Designing a minibinder against UPF0235 protein THERU_05645

The target is the bacterial UPF0235 protein THERU_05645.

Target sequence: MLIKVKAKPRSKEEYVKRLGEDFYEVAVKEAPEKGRANARIVELLSIYFGVKKDRIKLVAGETSKSKLFQILGEKDQP

Starting binder sequence: SAKERRRREARRKLRILMSFMKDQKQDLPQQYEESKQRVREAAKKGKLSELGKGKSEAQLLKDVDEKHKRDAKAAVKRNPEVMQAILREGQ

Here is the predicted structure of the unmutated complex.
């Protein structure tokens, strides 16, 4: 499942908010530098979708506030 | 049908990719302006050394400009690669 994420780094609050069918806003307290915000976004998406972190792939936008993530299903075959 | 489902999913992926590419064109200028503003604020507060030891405001702004040029070039290069990867999965 491909989704677009609007990242809000250095946020006062942390949340995952659905803005559209394929579009999420994710706020994290971490700074954007050195992948810190990205790592926390993956953690929050893991909780939100109920899947392990290794099922969540950042496929584009590593250094951008707009990001593409691939979310693999909860019951993917090993 | 499975063929119809795959076609719908491919259209969905393309819509998401197009939206992301539009965002990339908008986000890079904003990040560039934010980085310049951080340097200017540090200069006002006498804290330029926190951003680069021994560097003037002008030198730090030049560093920001060079980073922006690299990021813009990398974004153009990565977009075709992302499209190809997504199409590979969207059978």
């Amino acid at each position: 499942m491909l989704i677009k994420v609007k990242a809000k780094p250095r946020s006062k609050e942390e949340y995952v908010k659905r803005l559209g069918e394929d579009f999420y806003e994710v706020a994290v307290k971490e700074a954007p530098e050195k992948g810190r915000a990205n790592a926390r976004i993956v953690e929050l998406l893991s909780i939100y979708f109920g899947v392990k972190k290794d099922r969540i792939k950042l496929v584009a936008g590593e250094t951008s506030k707009s990001k593409l993530f691939q979310i693999l299903g909860e019951k993917d075959q090993p | 049908s499975a063929k119809e489902r795959r076609r719908r999913e491919a259209r969905r992926k393309l819509r998401i990719l197009m939206s992301f590419m539009k965002d990339q064109k908008q986000d890079l200028p904003q990040q560039y302006e934010e980085s310049k503003q951080r340097v200017r604020e540090a200069a006002k507060k006498g804290k330029l050394s926190e951003l680069g030891k021994g560097k003037s405001e002008a030198q730090l702004l030049k560093d920001v400009d060079e980073k922006h040029k690299r990021d813009a070039k990398a974004a153009v290069k990565r977009n075709p690669e992302v499209m190809q990867a997504i199409l590979r999965e969207g059978q």

All structures and binding effects here are computed predictions, and none has been tested by experiment.

Design 1. What do S19E, D23E and E34Q, all in the binder's first helix, do to the starting design? Result: It is predicted to bind worse, so the start remains the current lead. Originally, S19 hydrogen-bonds to target K4, D23 pairs with that lysine and bonds to target S66, and E34 forms a salt bridge with target K65. The variant cannot be placed reliably. Longer side chains near the lysine or the lost charge at 34 could be responsible.

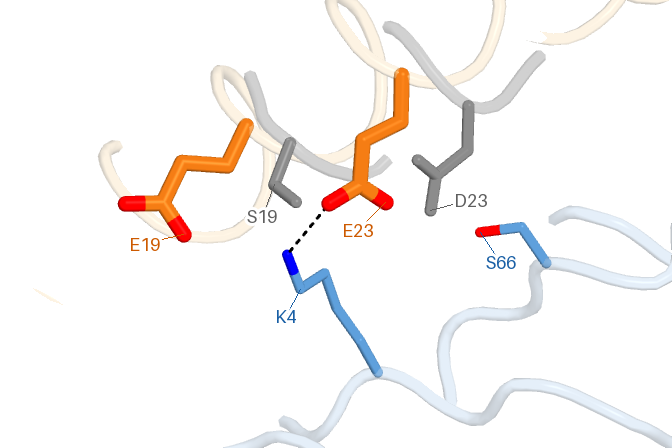
Binder substitutions D23E and S19E near target K4 and S66, with old side chains gray, new ones orange and target residues blue. These views use one predicted model apiece and draw its polar contacts as dashes; a bond that most other predictions lack is treated as absent in the text.

Design 2. How does the binder fare with I16M and Q31L in helix 1 and R78H in helix 3? Result: The modelled interaction gets weaker, and the start is kept. I16 rests against target L2 and D22, Q31 grazes target T63 and K65, and R78 has no stable partner. No dependable binding arrangement emerges. Flexible methionine may fill the space less well than branched isoleucine, though its effect is not isolated.

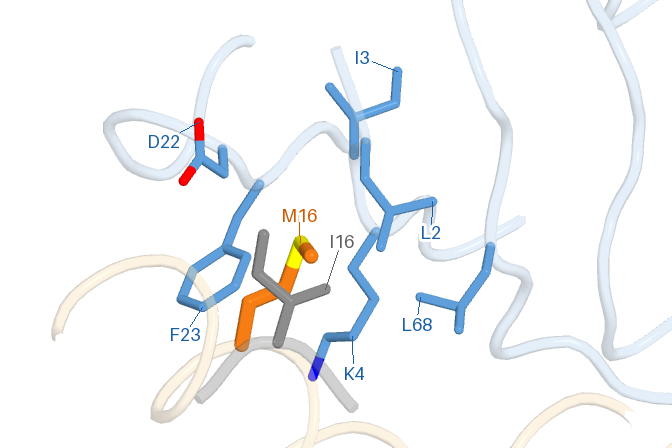
Binder I16M with target residues including L2, K4 and D22.

Design 3. What follows from L17F and S19D in helix 1? Result: This design is predicted to bind better and becomes the current lead. L17 only brushed target L68, whereas the larger F17 packs against it, plausibly burying more hydrophobic surface. D19 still touches target K4 but lacks the serine's hydrogen bond. Elsewhere, binder Q31 gains a bond to the target K65 backbone and binder D71 meets target T63, while binder Q24 loses its bonds to target S64 and S66.

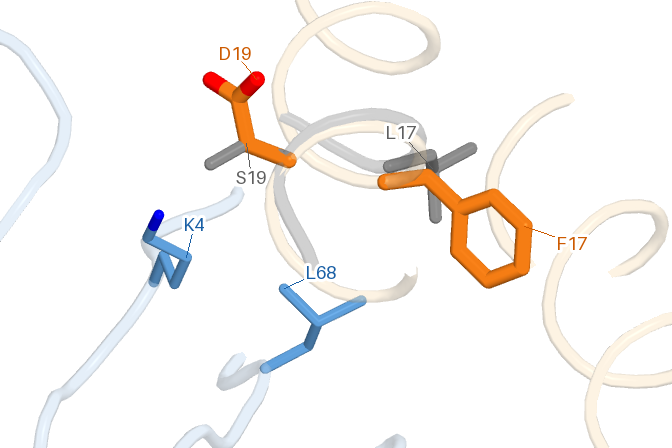
Binder S19D and L17F beside target K4 and L68.

Design 4. How do I16R, D27L and R38Q in helix 1 affect the current lead? Result: Predicted binding is far worse, and design 3 stays. The model finds no convincing placement. I16R puts a charge where isoleucine met target L2, and D27L removes the group that hydrogen-bonds to the target S66 backbone. Either could outweigh any relief from separating binder R38 and the similarly charged target R10.

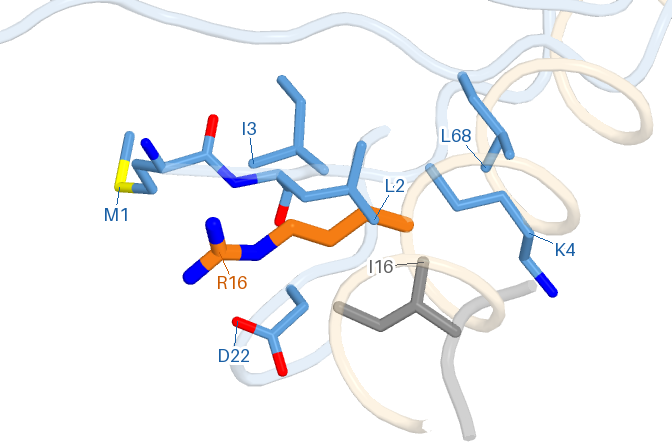
Binder I16R, overlaid on the earlier design's pose, near target L2, K4 and D22.

Design 5. What happens with R12N and I16E in helix 1 and K67T in helix 3? Result: The modelled interaction becomes much weaker, so none is kept. In the current lead, R12 forms a salt bridge with target D22 and bonds to the target L2 backbone, I16 lies against both, and binder K67 skims target T63. The variant's position is uncertain, but swapping a nearby positive charge for a negative one probably suits the target's aspartate poorly.

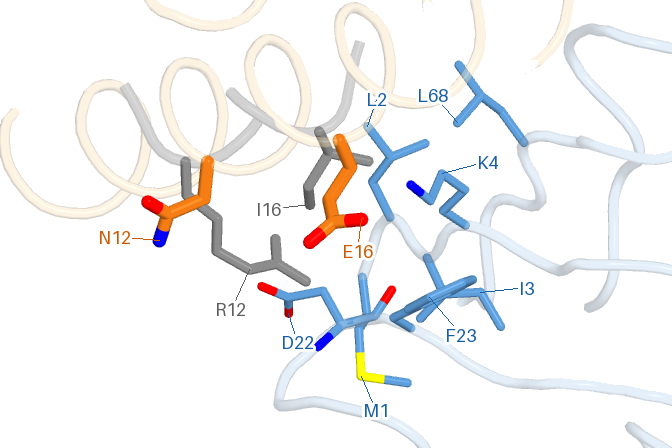
Binder I16E and R12N, overlaid on the earlier design's pose, near target L2 and D22.

Design 6. What is the effect of the aromatic substitutions K13F and D19W in helix 1? Result: The binder is predicted to bind far worse, leaving design 3 ahead. K13 lay against target L2 and D19 against target K4, and the variant has no trustworthy docked position. Bulky rings may crowd this target strand, with tryptophan especially large for a site that has held serine and aspartate.

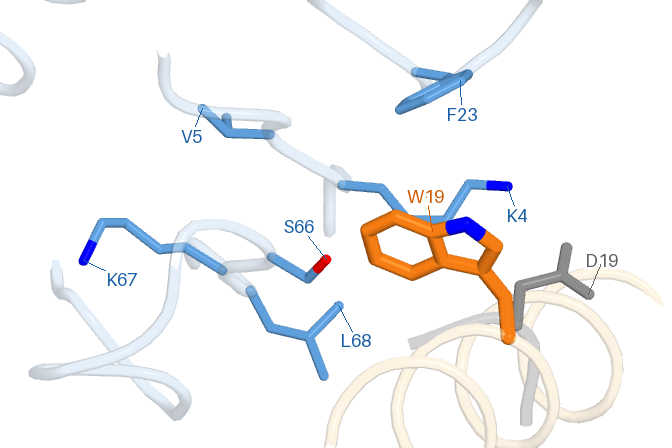
Binder D19W with target residues including K4, S66 and L68.

Design 7. How does the current lead respond to D27N and E34A in helix 1? Result: Its modelled interaction weakens sharply, and both are dropped. N27 loses the aspartate's bond to the target S66 backbone, and A34 cannot form the salt bridge with target K65. Binder Q31 also loses its bonds to the target T63 and K65 backbone, although binder Q24 regains its earlier ones. The two acids may help hold the helix against this lysine-bearing loop.

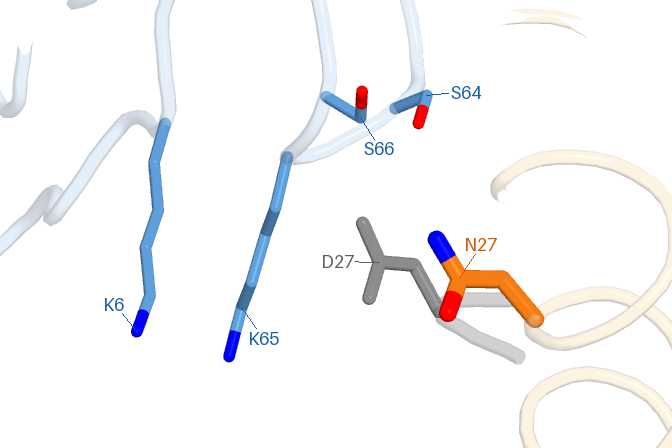
Binder D27N near target K6, S64, K65 and S66.

Design 8. What comes of F20M in helix 1 with A75D and V76A in helix 3? Result: The modelled interaction gets stronger, making this the current lead. Like F20, M20 contacts target S66, K67 and L68, but it trades target A60 and G61 for K4. Its flexibility may let the helices settle differently: binder R78 gains a bond to the target V59 backbone, while binder D23 loses one to target S66. D75 just reaches target T63, and position 76 still has no lasting contact. The credit cannot be divided among the three.

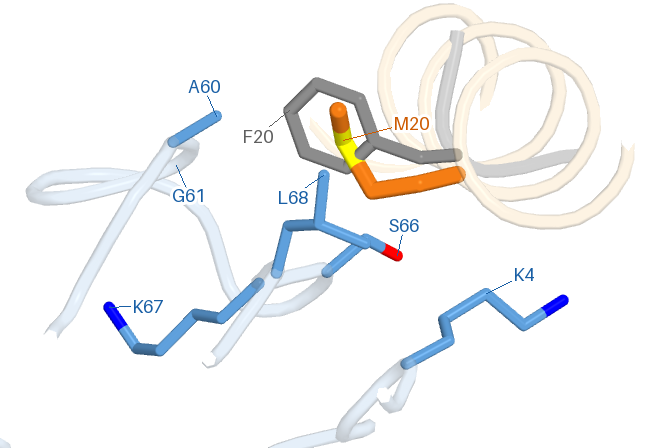
Binder F20M among target K4, A60, G61, S66, K67 and L68.

Design 9. What do F17Y and E34D in helix 1 and R78I in helix 3 bring? Result: The design is predicted to bind much worse, and design 8 stands. Y17 keeps the contact with target L68, and D34 keeps the salt bridge with target K65. The evident loss is R78's bond to the target V59 backbone, which an isoleucine side chain cannot make. An added hydroxyl or a shorter acid might also carry a cost.

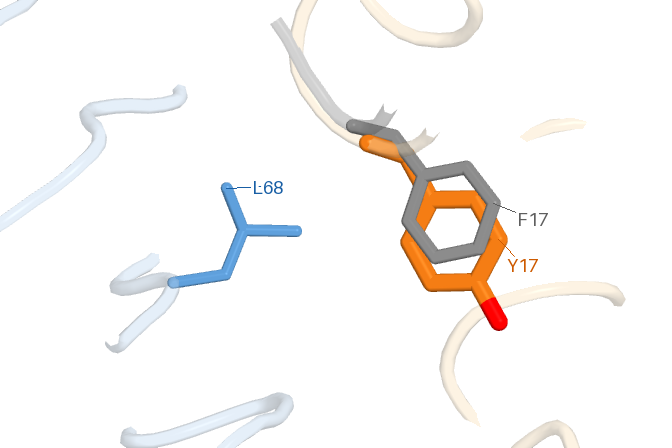
Binder F17Y beside target L68.

Design 10. How do Q31R and R38E in helix 1 combine with V82I in helix 3? Result: Predicted binding falls steeply, so the current lead is unchanged. Q31 bonded to the backbone of target T63 and K65, whereas R31 holds only T63. E38 forms no steady pair with target R10, and I82 touches target V59 as valine did. Binder D27 loses its salt bridge with target K6, and binder M20 loses some packing. Glutamine's compact amide seems the better match for the loop.

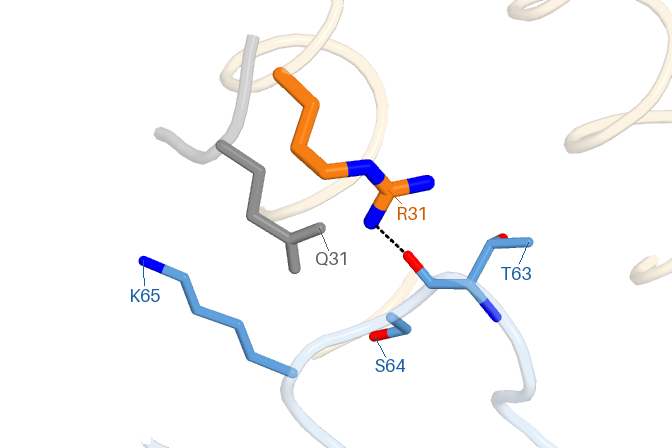
Binder Q31R beside target T63, S64 and K65.

Design 11. What is the outcome of K13Y and L28K in helix 1 with I86W in helix 3? Result: The modelled interaction is far weaker, and all are discarded. Y13 keeps the contact with target L2, K28 adds hydrogen bonds to target T63, and W86 spreads over target L2, V59 and L68, where isoleucine hardly reached L2. Binder D27 loses its bond to the target S66 backbone, but the contacts do not readily explain so large a drop.

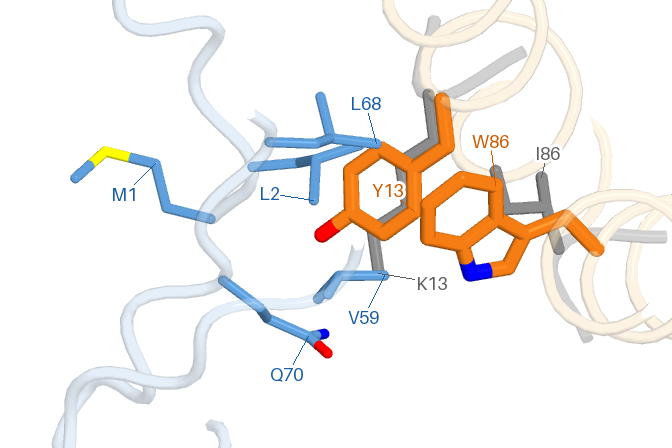
Binder K13Y and I86W near target residues including L2, V59 and L68.

Design 12. What changes with R15Y, Q24N and Q31I in helix 1? Result: This binder is predicted to bind far worse, so design 8 is retained. Position 15 has no steady partner before or after, and the shorter N24 loses contact with target S64. The binder shifts, placing I31 against target S66 and L68 and breaking binder D27's bond to the S66 backbone. Isoleucine cannot supply glutamine's hydrogen bonds, which may have kept the helix in register.

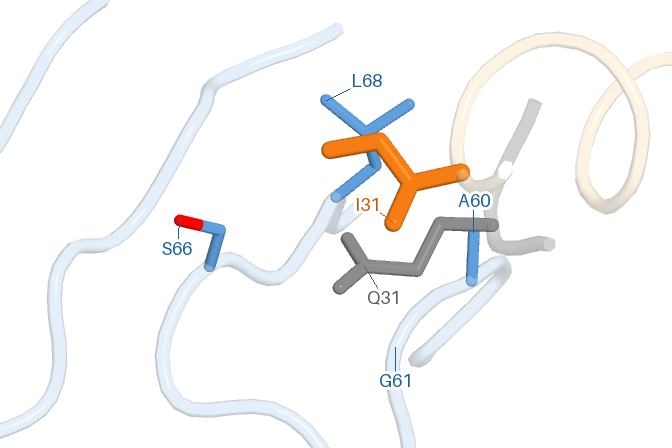
Binder Q31I near target A60, G61, S66 and L68, with the old binder overlaid on the new pose.

Design 13. How does helix 1 respond to I16K, D19K and Q31M? Result: The modelled interaction gets much weaker, and none carries forward. No reliable complex is predicted. I16 and D19 both touched target K4, so two lysines there could repel it. Methionine also lacks the amide with which binder Q31 bonded to the target loop.

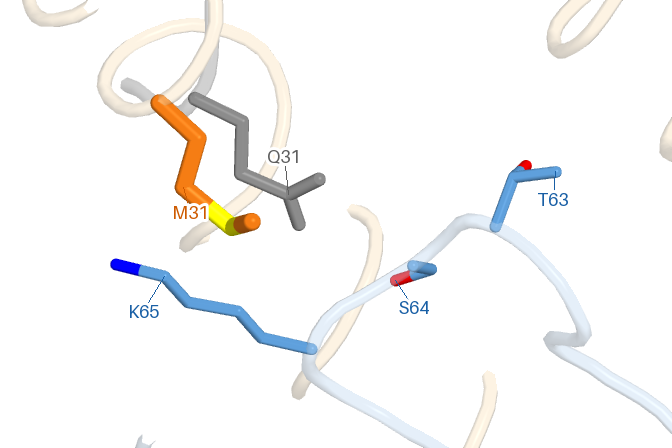
Binder Q31M, overlaid on the earlier design's pose, near target T63, S64 and K65.

Design 14. What results from D27E and R38D in helix 1 and V82L in helix 3? Result: Binding is predicted to be far worse, and design 8 holds. E27 preserves the bonds to target K6 and S66, but D38 loses contact with target R10 and L82 no longer rests on target V59. Binder R78's bond to the V59 backbone disappears too, suggesting that helix 3 sits less well. Removing the like-charge pairing at 38 again yields no salt bridge.

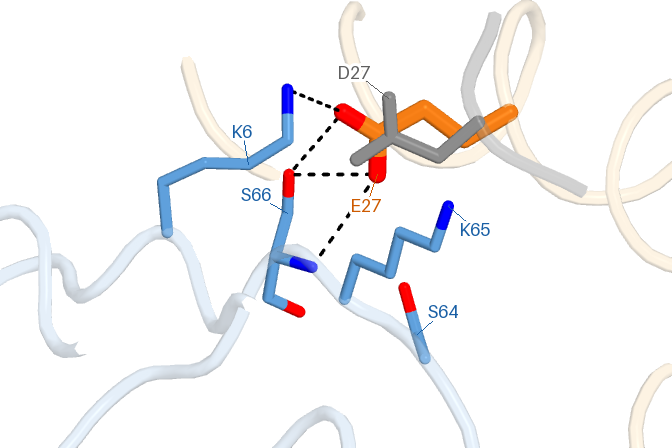
Binder D27E near target K6, S64, K65 and S66.

Design 15. What do R12Y and D19Y in helix 1 do alongside V82I in helix 3? Result: The modelled interaction weakens greatly, so the current lead stays. Y12 replaces the salt bridge to target D22 with a hydrogen bond and packing, and Y19 only grazes target K4. I82 adds contact with target A60, while the hydrogen bond to target S66 passes from binder D27 to the binder M20 backbone. Lost charge pairing and bulk at 19 are plausible causes.

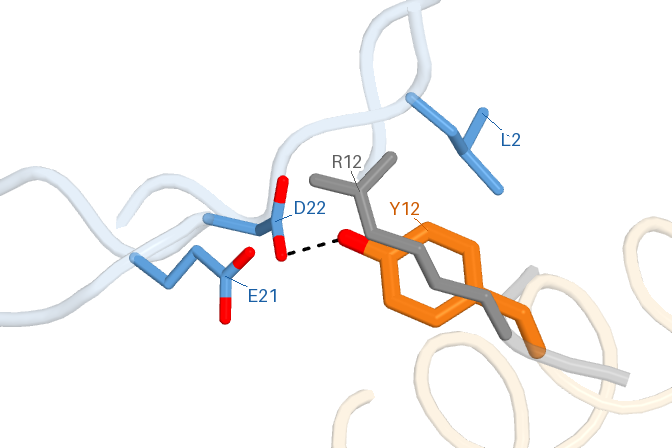
Binder R12Y near target L2, E21 and D22.

Design 16. How does the binder do with R12F and E34K in helix 1 and N79L in helix 3? Result: It is predicted to bind much worse, and design 8 remains. Its placement is unresolved. The substitutions remove the partners for salt bridges with target D22 and K65, and K34 could repel the latter. These losses probably matter more than N79's faint contact with target A60.

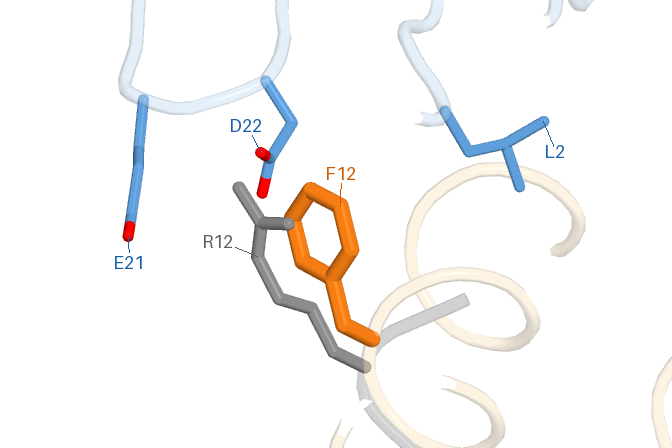
Binder R12F, overlaid on the earlier design's pose, near target L2, E21 and D22.

Design 17. What follows from D19S in helix 1 with D71N and P80R in helix 3? Result: The modelled interaction gets stronger, and this becomes the current lead. Serine restores the hydrogen bond to target K4. N71 touches target T63 as aspartate did, and binder D75 now bonds to that threonine. Position 80 has no stable target contact either way, although replacing proline may steady the helix. Any of the three could contribute.

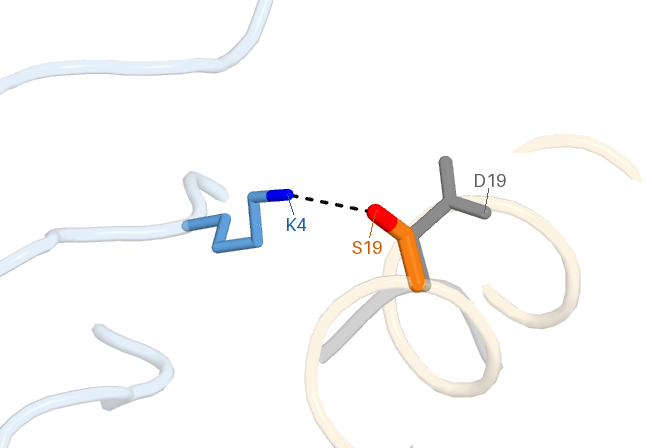
Binder D19S beside target K4.

Design 17 is the best overall, with a confidently modelled interface, and is predicted to bind far better than the start. It carries L17F, F20M, D71N, A75D, V76A and P80R, with position 19 back to serine.

Final binder sequence: SAKERRRREARRKLRIFMSMMKDQKQDLPQQYEESKQRVREAAKKGKLSELGKGKSEAQLLKDVDEKHKRNAKADAKRNREVMQAILREGQ

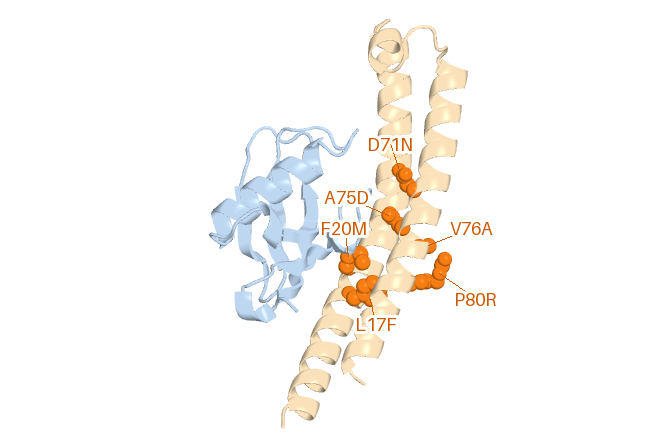
The final complex, with the target pale blue, the binder pale orange and side chains that differ from the start as orange spheres.

What does this target want from a binder? Because the substitutions come in groups, each preference is an inference. The predictions favor a nonpolar core on helix 1, with I16 against target L2 and K4, and F17 and M20 against target L68. Around it they favor complementary charges: binder R12 and R15 for target D22, and binder D23, D27 and E34 for target K4, K6 and K65, respectively.

They also favor a small polar residue at binder position 19 and hydrogen bonds to the target's T63 to S66 stretch from binder D27, Q31 and D75. On helix 3, binder R78 and the compact V82 hold target V59.

The predictions argue against charge at binder position 16, long or bulky side chains at 19, aromatic rings at 12 or 13, and replacing Q31 or E34. Even the apparent repulsion between binder R38 and target R10 seems best left alone, since every design that removes it is predicted to bind far worse.